The target is a eukaryotic glutathione peroxidase.

Target sequence: MAAKDAVESKIASGKHVVVFSKSYCPYCSKTKSLLKELGVDFDVYELDTMDEGSDWQAYLGDKTGQRTVPSVFIGGKHIGGNSDLQALHKSGDLKKLLA

Starting minibinder sequence: ESMEDAILNVAEKEVDRLGGISDPQKLYILLAKIAKMFLEGHHHHHHEEEIEEEELETFNVEEYEEYEELFERLYERLVERLRRRQ

The predicted pose of the binder on its target:
């Protein structure tokens, strides 16, 4: 319940791009690196450093069907993980979503 | 003993052999490489399985994407084991 309200608030009221992440995860590092390379302003929530992080991750799994990190949202829409973001970049579709 | 316990036992020994690993991503990569060896059935070649520190600098994330959930669980379990040894 508290996790739902908190996560939804970050997705809806935060920056256009929001990344739920873990600081040790190479997949998360690749996602953040791509966004930085593209000059994208984004929010990052490092769930492994947060007391409530496991609760947030569980909620994200229930909401999206994706239990892993990174979990990327653009304009409030769930994009997926690193592979989904990299594929959108390769196809040129990520540029359109970021517009 | 479960496969996950066996992976963690090997990982602890490798961390000790390497003199400790302070970089979280290197620790994750070590664990993922060890787990991959178990998943592929190559563990019986132990004398060939010492991981060089240079191997922890590179990791093809796309090659291992289907195991992300397992690796995340194993990493957090390994960190807890190492913490308890203090």
């Amino acid at each position: 319940m508290a996790a739902k309200d908190a996560v939804e608030s970050k997705i809806a009221s935060g920056k256009h791009v929001v990344v739920f992440s873990k600081s040790y995860c190479p997949y998360c590092s690749k996602t953040k690196s791509l966004l930085k390379e593209l000059g994208v302003d984004f929010d990052v929530y490092e769930l492994d450093t947060m007391d409530e992080g496991s609760d947030w991750q569980a909620y994200l799994g229930d909401k999206t069907g994706q239990r892993t990190v990174p979990s990327v949202f653009i304009g409030g829409k769930h994009i997926g993980g690193n592979s989904d973001l990299q594929a959108l970049h390769k196809s040129g579709d990520l540029k359109k979503l970021l517009a | 003993e479960s496969m996950e316990d066996a992976i963690l036992n090997v990982a602890e020994k490798e961390v000790d052999r390497l003199g400790g690993i302070s970089d979280p991503q290197k620790l994750y990569i070590l664990l993922a490489k060890i787990a991959k060896m178990f998943l592929e059935g190559h563990h019986h070649h132990h004398h060939e399985e010492e991981i060089e520190e240079e191997e922890l600098e590179t990791f093809n994330v796309e090659e291992y994407e289907e195991y992300e959930e397992l690796f995340e669980r194993l990493y957090e379990r390994l960190v807890e084991r190492l913490r308890r040894r203090q």

All the structures and shifts in binding described here come from computation, not from experiment.

## Round 1: Gln25 to Met

Gln25, in the binder's second helix, rests against target Tyr24 and hydrogen-bonds to target Ser29. With Met in its place, predicted binding is about the same, and the starting design remains the template, the design that each change builds on. Met makes nonpolar contact with target Pro26 and Ser29, which may offset the lost hydrogen bond.

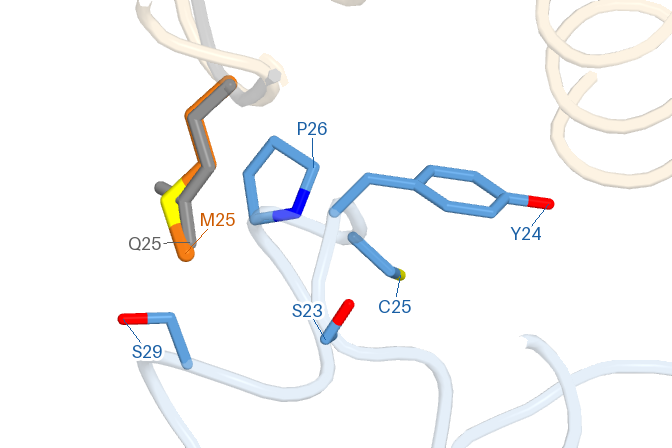
Binder Gln25 (gray) to Met (orange), with target residues including Tyr24, Pro26 and Ser29 in blue. Here and below, any dashes link polar atoms that lie close in one sampled model; the description keeps to bonds found in a majority of the models.

## Round 2: Phe59 to Tyr

The binder's loop residue Phe59 lies against target Pro26. Tyr, which adds only a hydroxyl, is disfavored by the calculation. It touches and hydrogen-bonds to target Tyr27, but binder Tyr28 loses contact with that same ring, so the new bond may come at the expense of existing packing.

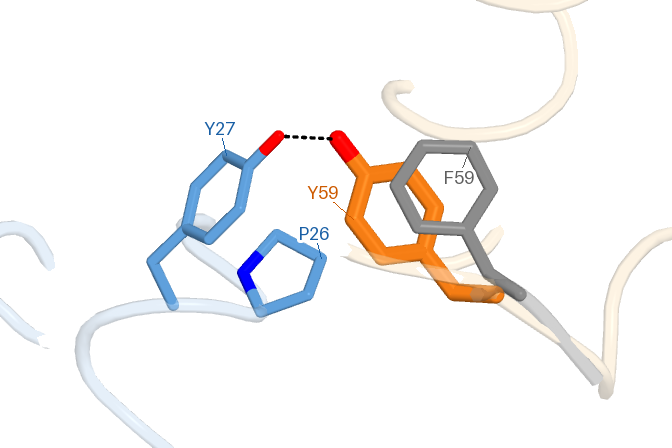
Binder Phe59 to Tyr, beside target Pro26 and Tyr27.

## Round 3: Val61 to Phe

Val61, in the binder's fourth helix, meets target Pro26, Tyr27 and Lys30 and forms a backbone hydrogen bond with that tyrosine. Predicted affinity increases with Phe, and this design becomes the template.

Phe keeps the same partners, and its broad ring probably covers them more fully. Elsewhere, binder Glu65 gains hydrogen bonds to target Tyr27 and Ser83, and binder Glu72 gains one to the backbone of target Val69. Together these seem to outweigh some lost packing, including that of binder Tyr28 with target Tyr27.

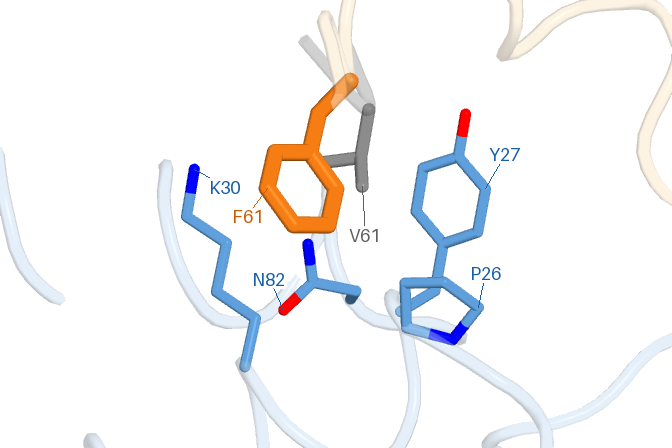
Binder Val61 to Phe, with target Pro26, Tyr27, Lys30 and Asn82.

## Round 4: Thr58 to Ile

Thr58 sits in a binder loop and has no lasting contact with the target. Changing it to Ile makes predicted binding much weaker. Ile stays clear of the target too, but binder Phe59 loses target Pro26 and Tyr27, both of which it touches in the template, and binder Phe61 loses target Lys30. The threonine hydroxyl may help shape the loop that positions these rings.

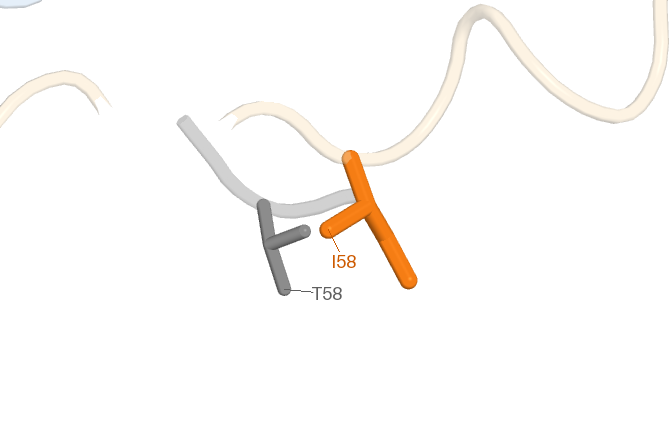
Binder Thr58 to Ile, with no target residue near enough to show.

## Round 5: Glu63 to Leu

Glu63 belongs to the binder's fourth helix and does not engage the target. Computed binding goes down sharply with Leu. The new residue finds no partner, and binder Phe59 and Phe61 lose the same contacts as in round 4. Trading a charge for a greasy side chain may alter how the helix and neighboring loop settle.

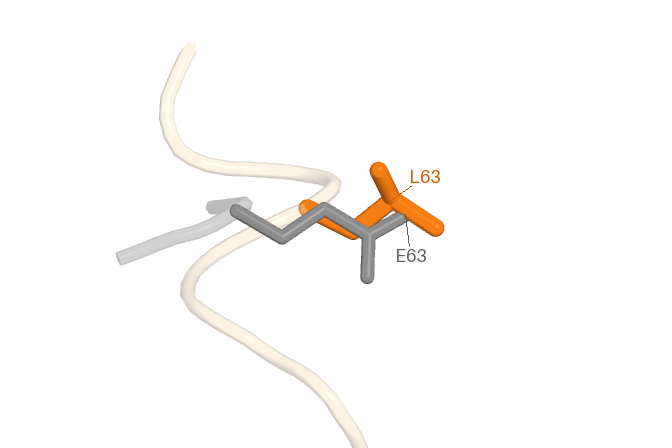
Binder Glu63 to Leu, with no target residue close by.

## Round 6: Glu72 to Asn

From the binder's fifth helix, Glu72 forms a salt bridge with target Lys22 and hydrogen bonds with target Gln57 and the Val69 backbone. Asn leaves predicted affinity essentially unchanged, and the template keeps Glu.

Asn instead touches target Tyr24 and Cys25, with a backbone hydrogen bond to the former. Binder Tyr64 and Glu65 gain contacts while binder Pro24 and Gln25 lose some, so the gains and losses appear to cancel.

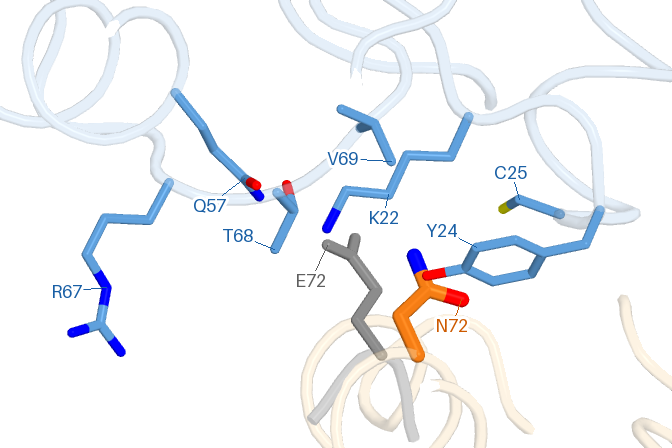
Binder Glu72 to Asn, among target residues including Lys22, Tyr24, Cys25 and Gln57.

## Round 7: Glu68 to Leu

Glu68, also in the binder's fifth helix, leans on target Tyr27. The calculation strongly disfavors Leu here. It contacts target Thr68 instead, while binder Phe59 leaves target Pro26 and Tyr27 and binder Phe61 leaves target Lys30. Fitting a bulky, branched side chain here may pull those rings out of place.

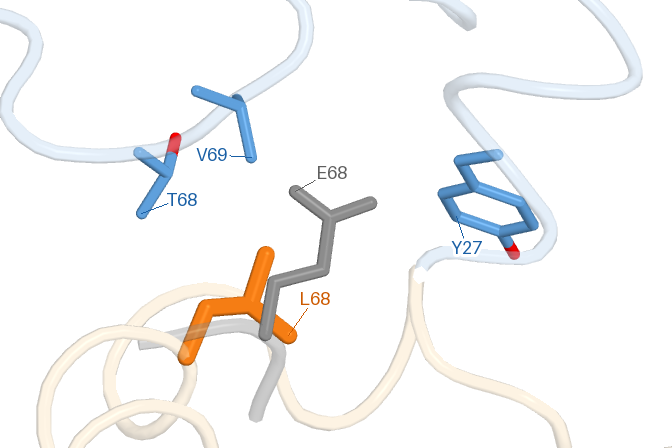
Binder Glu68 to Leu, near target Tyr27, Thr68 and Val69.

## Round 8: Phe61 to Pro

Binder Phe61 covers target Pro26, Tyr27 and Lys30. With Pro, predicted affinity decreases steeply. Contact with target Pro26 disappears, although the others survive, including the backbone hydrogen bond. Proline's compact ring probably covers too little of the patch, and its rigid backbone may strain the helix.

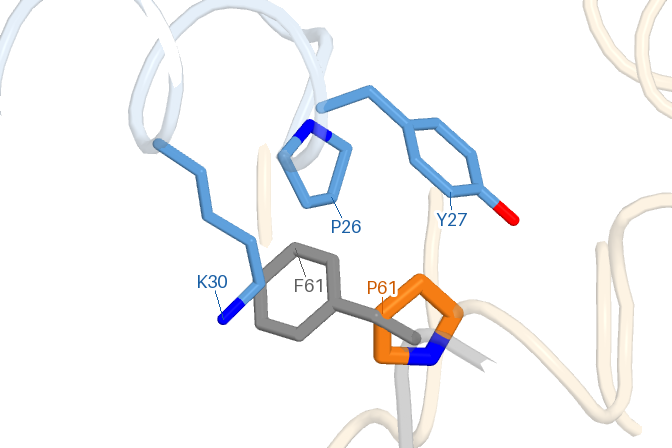
Binder Phe61 to Pro, facing target Pro26, Tyr27 and Lys30.

## Round 9: Tyr28 to Phe

Tyr28, in the binder's second helix, nestles against target Tyr24 and Pro26. Removing its hydroxyl to give Phe is expected to hurt binding badly. The ring keeps both partners, yet binder Phe59 loses its target contacts and binder Phe61 parts from target Lys30. The hydroxyl may help organize the neighboring rings, though no bond to the target accounts for its importance.

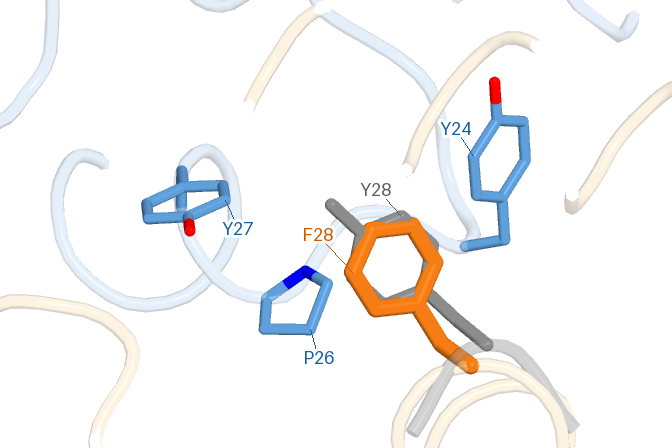
Binder Tyr28 to Phe, with target Tyr24, Pro26 and Tyr27.

## Round 10: Phe61 to Leu

Leu now replaces the binder's Phe61 over target Pro26, Tyr27 and Lys30. Computed binding holds roughly steady, and Phe stays in the template. Leu reaches the proline and tyrosine, binder Glu62 picks up the lysine, and binder Gln25 and Tyr28 gain contacts as Phe59 loses them. Taken with Val and Pro, this suggests that hydrophobic reach matters more here than aromaticity.

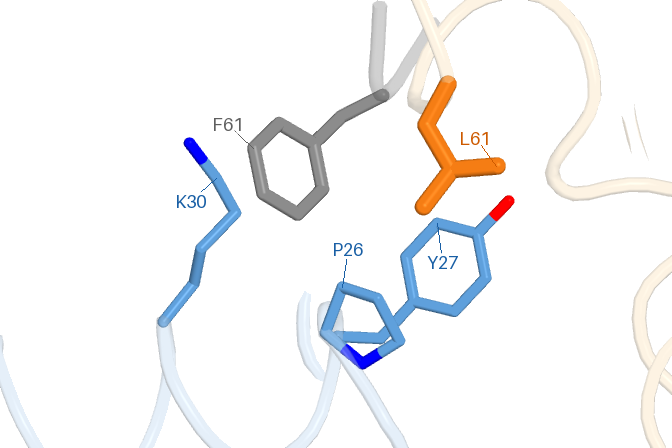
Binder Phe61 to Leu, next to target Pro26, Tyr27 and Lys30.

## Round 11: Phe59 to Ile

In the template, binder Phe59 spans target Pro26 and Tyr27. Predicted binding is weaker with Ile. It only grazes the proline, and a new contact there from binder Ile29 evidently does not compensate. Since Tyr also fares worse in the starting design, this site seems to suit a flat ring without a polar tip.

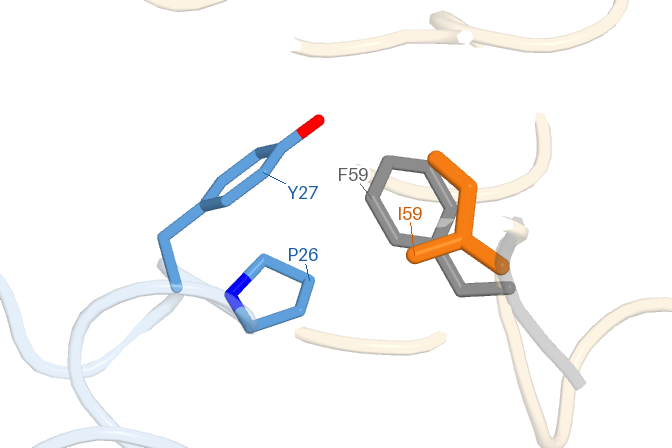
Binder Phe59 to Ile, alongside target Pro26 and Tyr27.

## Round 12: Pro24 to Tyr

Pro24, in the binder's second helix, sits against target Tyr24. When it becomes Tyr, computed binding goes down. The new ring still meets the target tyrosine, but despite gains elsewhere, binder Gln25 loses target Tyr24 and Ser29, and binder Phe59 loses target Pro26. Proline stacks well on aromatic rings, and its small size probably lets its neighbors approach closely.

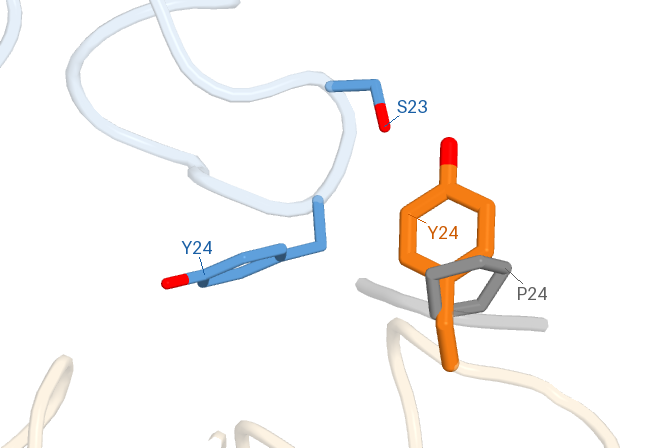
Binder Pro24 to Tyr, opposite target Ser23 and Tyr24.

## Round 13: Gln25 to Met

The change from round 1 returns, now with Phe61 in the binder. As before, binder Gln25 touches target Tyr24 and hydrogen-bonds to target Ser29. This time predicted affinity decreases.

Met touches only target Tyr24, and the binder shifts on the target, gaining polar contacts but losing packing at its Phe59 and Phe61. The same change can evidently behave differently in a new background, here perhaps because Met finds no new partner to offset the lost hydrogen bond.

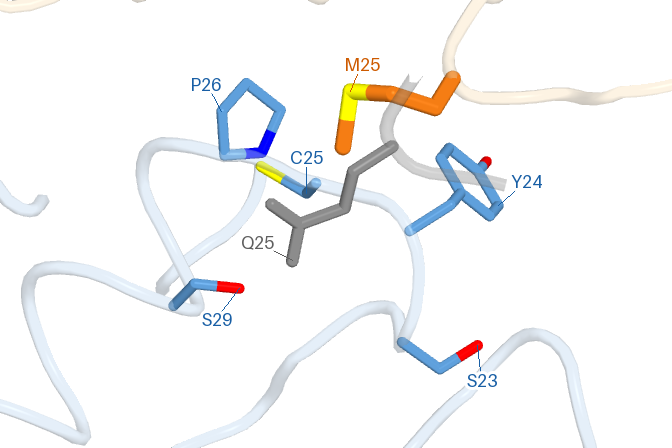
Binder Gln25 to Met, near target residues including Tyr24, Pro26 and Ser29.

## Round 14: Glu68 to Ala

Binder Glu68, which lies against target Tyr27, is trimmed to Ala. The change is favored by the calculation and joins Phe61 in the template.

Ala merely brushes target Thr68, but binder Glu65 now settles against target Tyr27 and binder Glu69 against target Thr68. A small, helix-friendly residue probably makes room for these neighbors while removing a charge that has no salt bridge to the target. Leu also removes that charge and fares far worse, which points to size as an important factor.

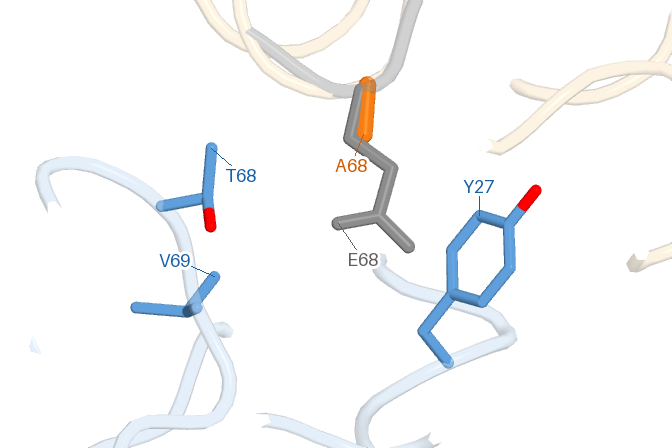
Binder Glu68 to Ala, with target Tyr27, Thr68 and Val69.

## Round 15: Glu72 to Asp

Binder Glu72 links target Lys22, Gln57 and the Val69 backbone. Asp offers the same charge on a side chain one carbon shorter. Predicted binding is far weaker.

Those polar links vanish, leaving Asp against target Tyr24, and binder Glu69 loses target Thr68. Asp seems too short to reach its partners. The equally short Asn may be tolerated in the earlier template because it is neutral and comes with a substitute hydrogen bond, whereas Asp strands a charge at the interface.

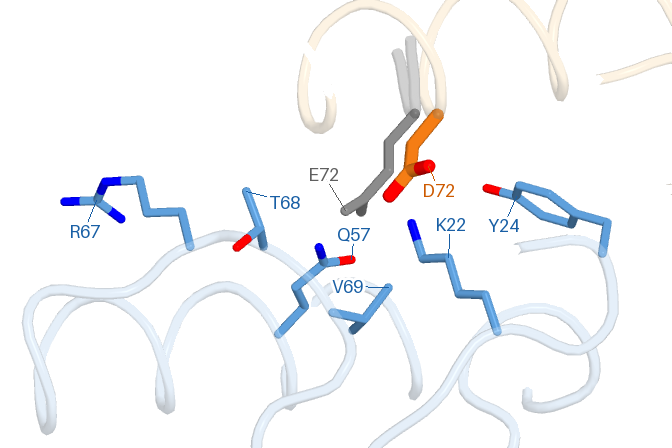
Binder Glu72 to Asp, among target residues including Lys22, Tyr24, Gln57 and Val69.

## Round 16: Tyr64 to Asp

Tyr64, in the binder's fourth helix, has only glancing contact with target Tyr27. Asp here is expected to hurt binding. Its own contact is just as faint, while binder Ala68 takes over from Glu69 against target Thr68. The contacts explain little, though another negative charge may unsettle this already acidic stretch.

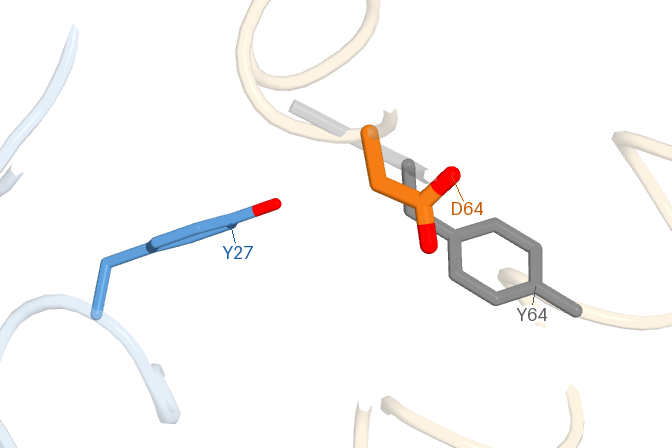
Binder Tyr64 to Asp, beside target Tyr27.

## Round 17: Glu14 to Tyr

Glu14 lies in the binder's first helix, out of contact with the target. The calculation disfavors Tyr. It does not reach the target either, yet binder Phe59 comes away from target Pro26 and Tyr27. The effect is presumably indirect, by a route the contacts do not reveal.

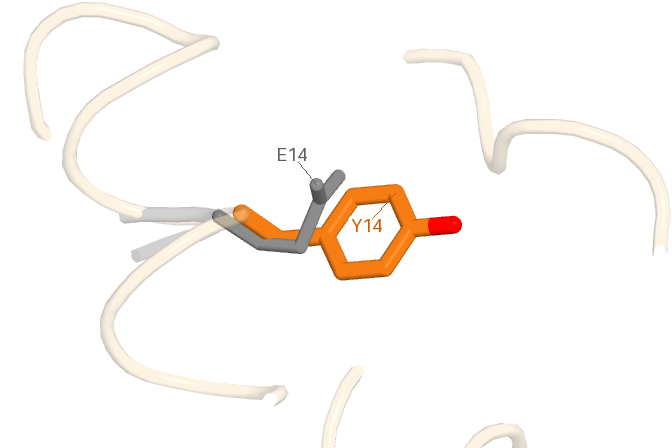
Binder Glu14 to Tyr, too far from the target for any of its residues to appear.

## What this target wants from a binder

The best design is the template from round 14, carrying Val61 to Phe and Glu68 to Ala. Its predicted binding is much stronger than that of the starting design, and its interface is modelled with confidence.

Final sequence: ESMEDAILNVAEKEVDRLGGISDPQKLYILLAKIAKMFLEGHHHHHHEEEIEEEELETFNFEEYEEYAELFERLYERLVERLRRRQ

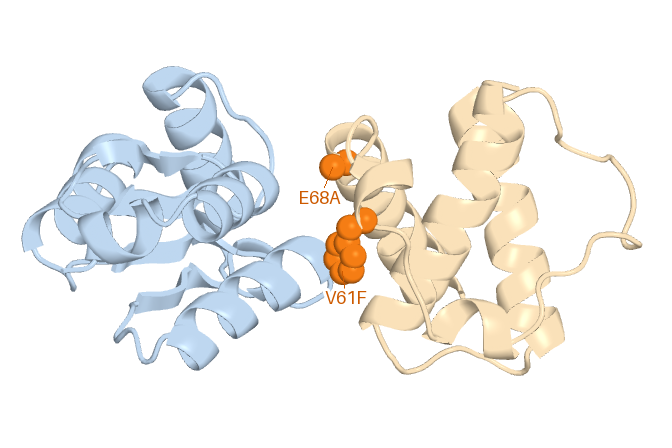
The final complex, with the target in pale blue, the binder in pale orange and the changed side chains as orange spheres.

The predictions favor a binder that covers target Tyr24, Pro26 and Tyr27 with rings. On the binder, Pro24, Tyr28 and Phe59 each outperform the alternatives tried, and position 61 suits a large hydrophobic residue, Phe or Leu, over Val or Pro. Position 68 does best with a small side chain, which appears to let binder Glu65 and Glu69 close in.

Polar contacts flank this patch. Binder Gln25 hydrogen-bonds to target Ser29, and binder Glu72 has the length to reach target Lys22, Gln57 and Val69, although neutral Asn is tolerated. Binder Tyr75 and Glu76 also meet target Tyr24, the latter forming a salt bridge with target Lys22 as well, but neither is varied here.

The calculations argue against Asp at binder positions 64 and 72, Leu at 68, and removing the hydroxyl of Tyr28. They also disfavor the more hydrophobic replacements tried for binder Glu14, Thr58 and Glu63. None of these has a steady contact with the target, yet each change costs binder Phe59 its place against target Pro26 and Tyr27.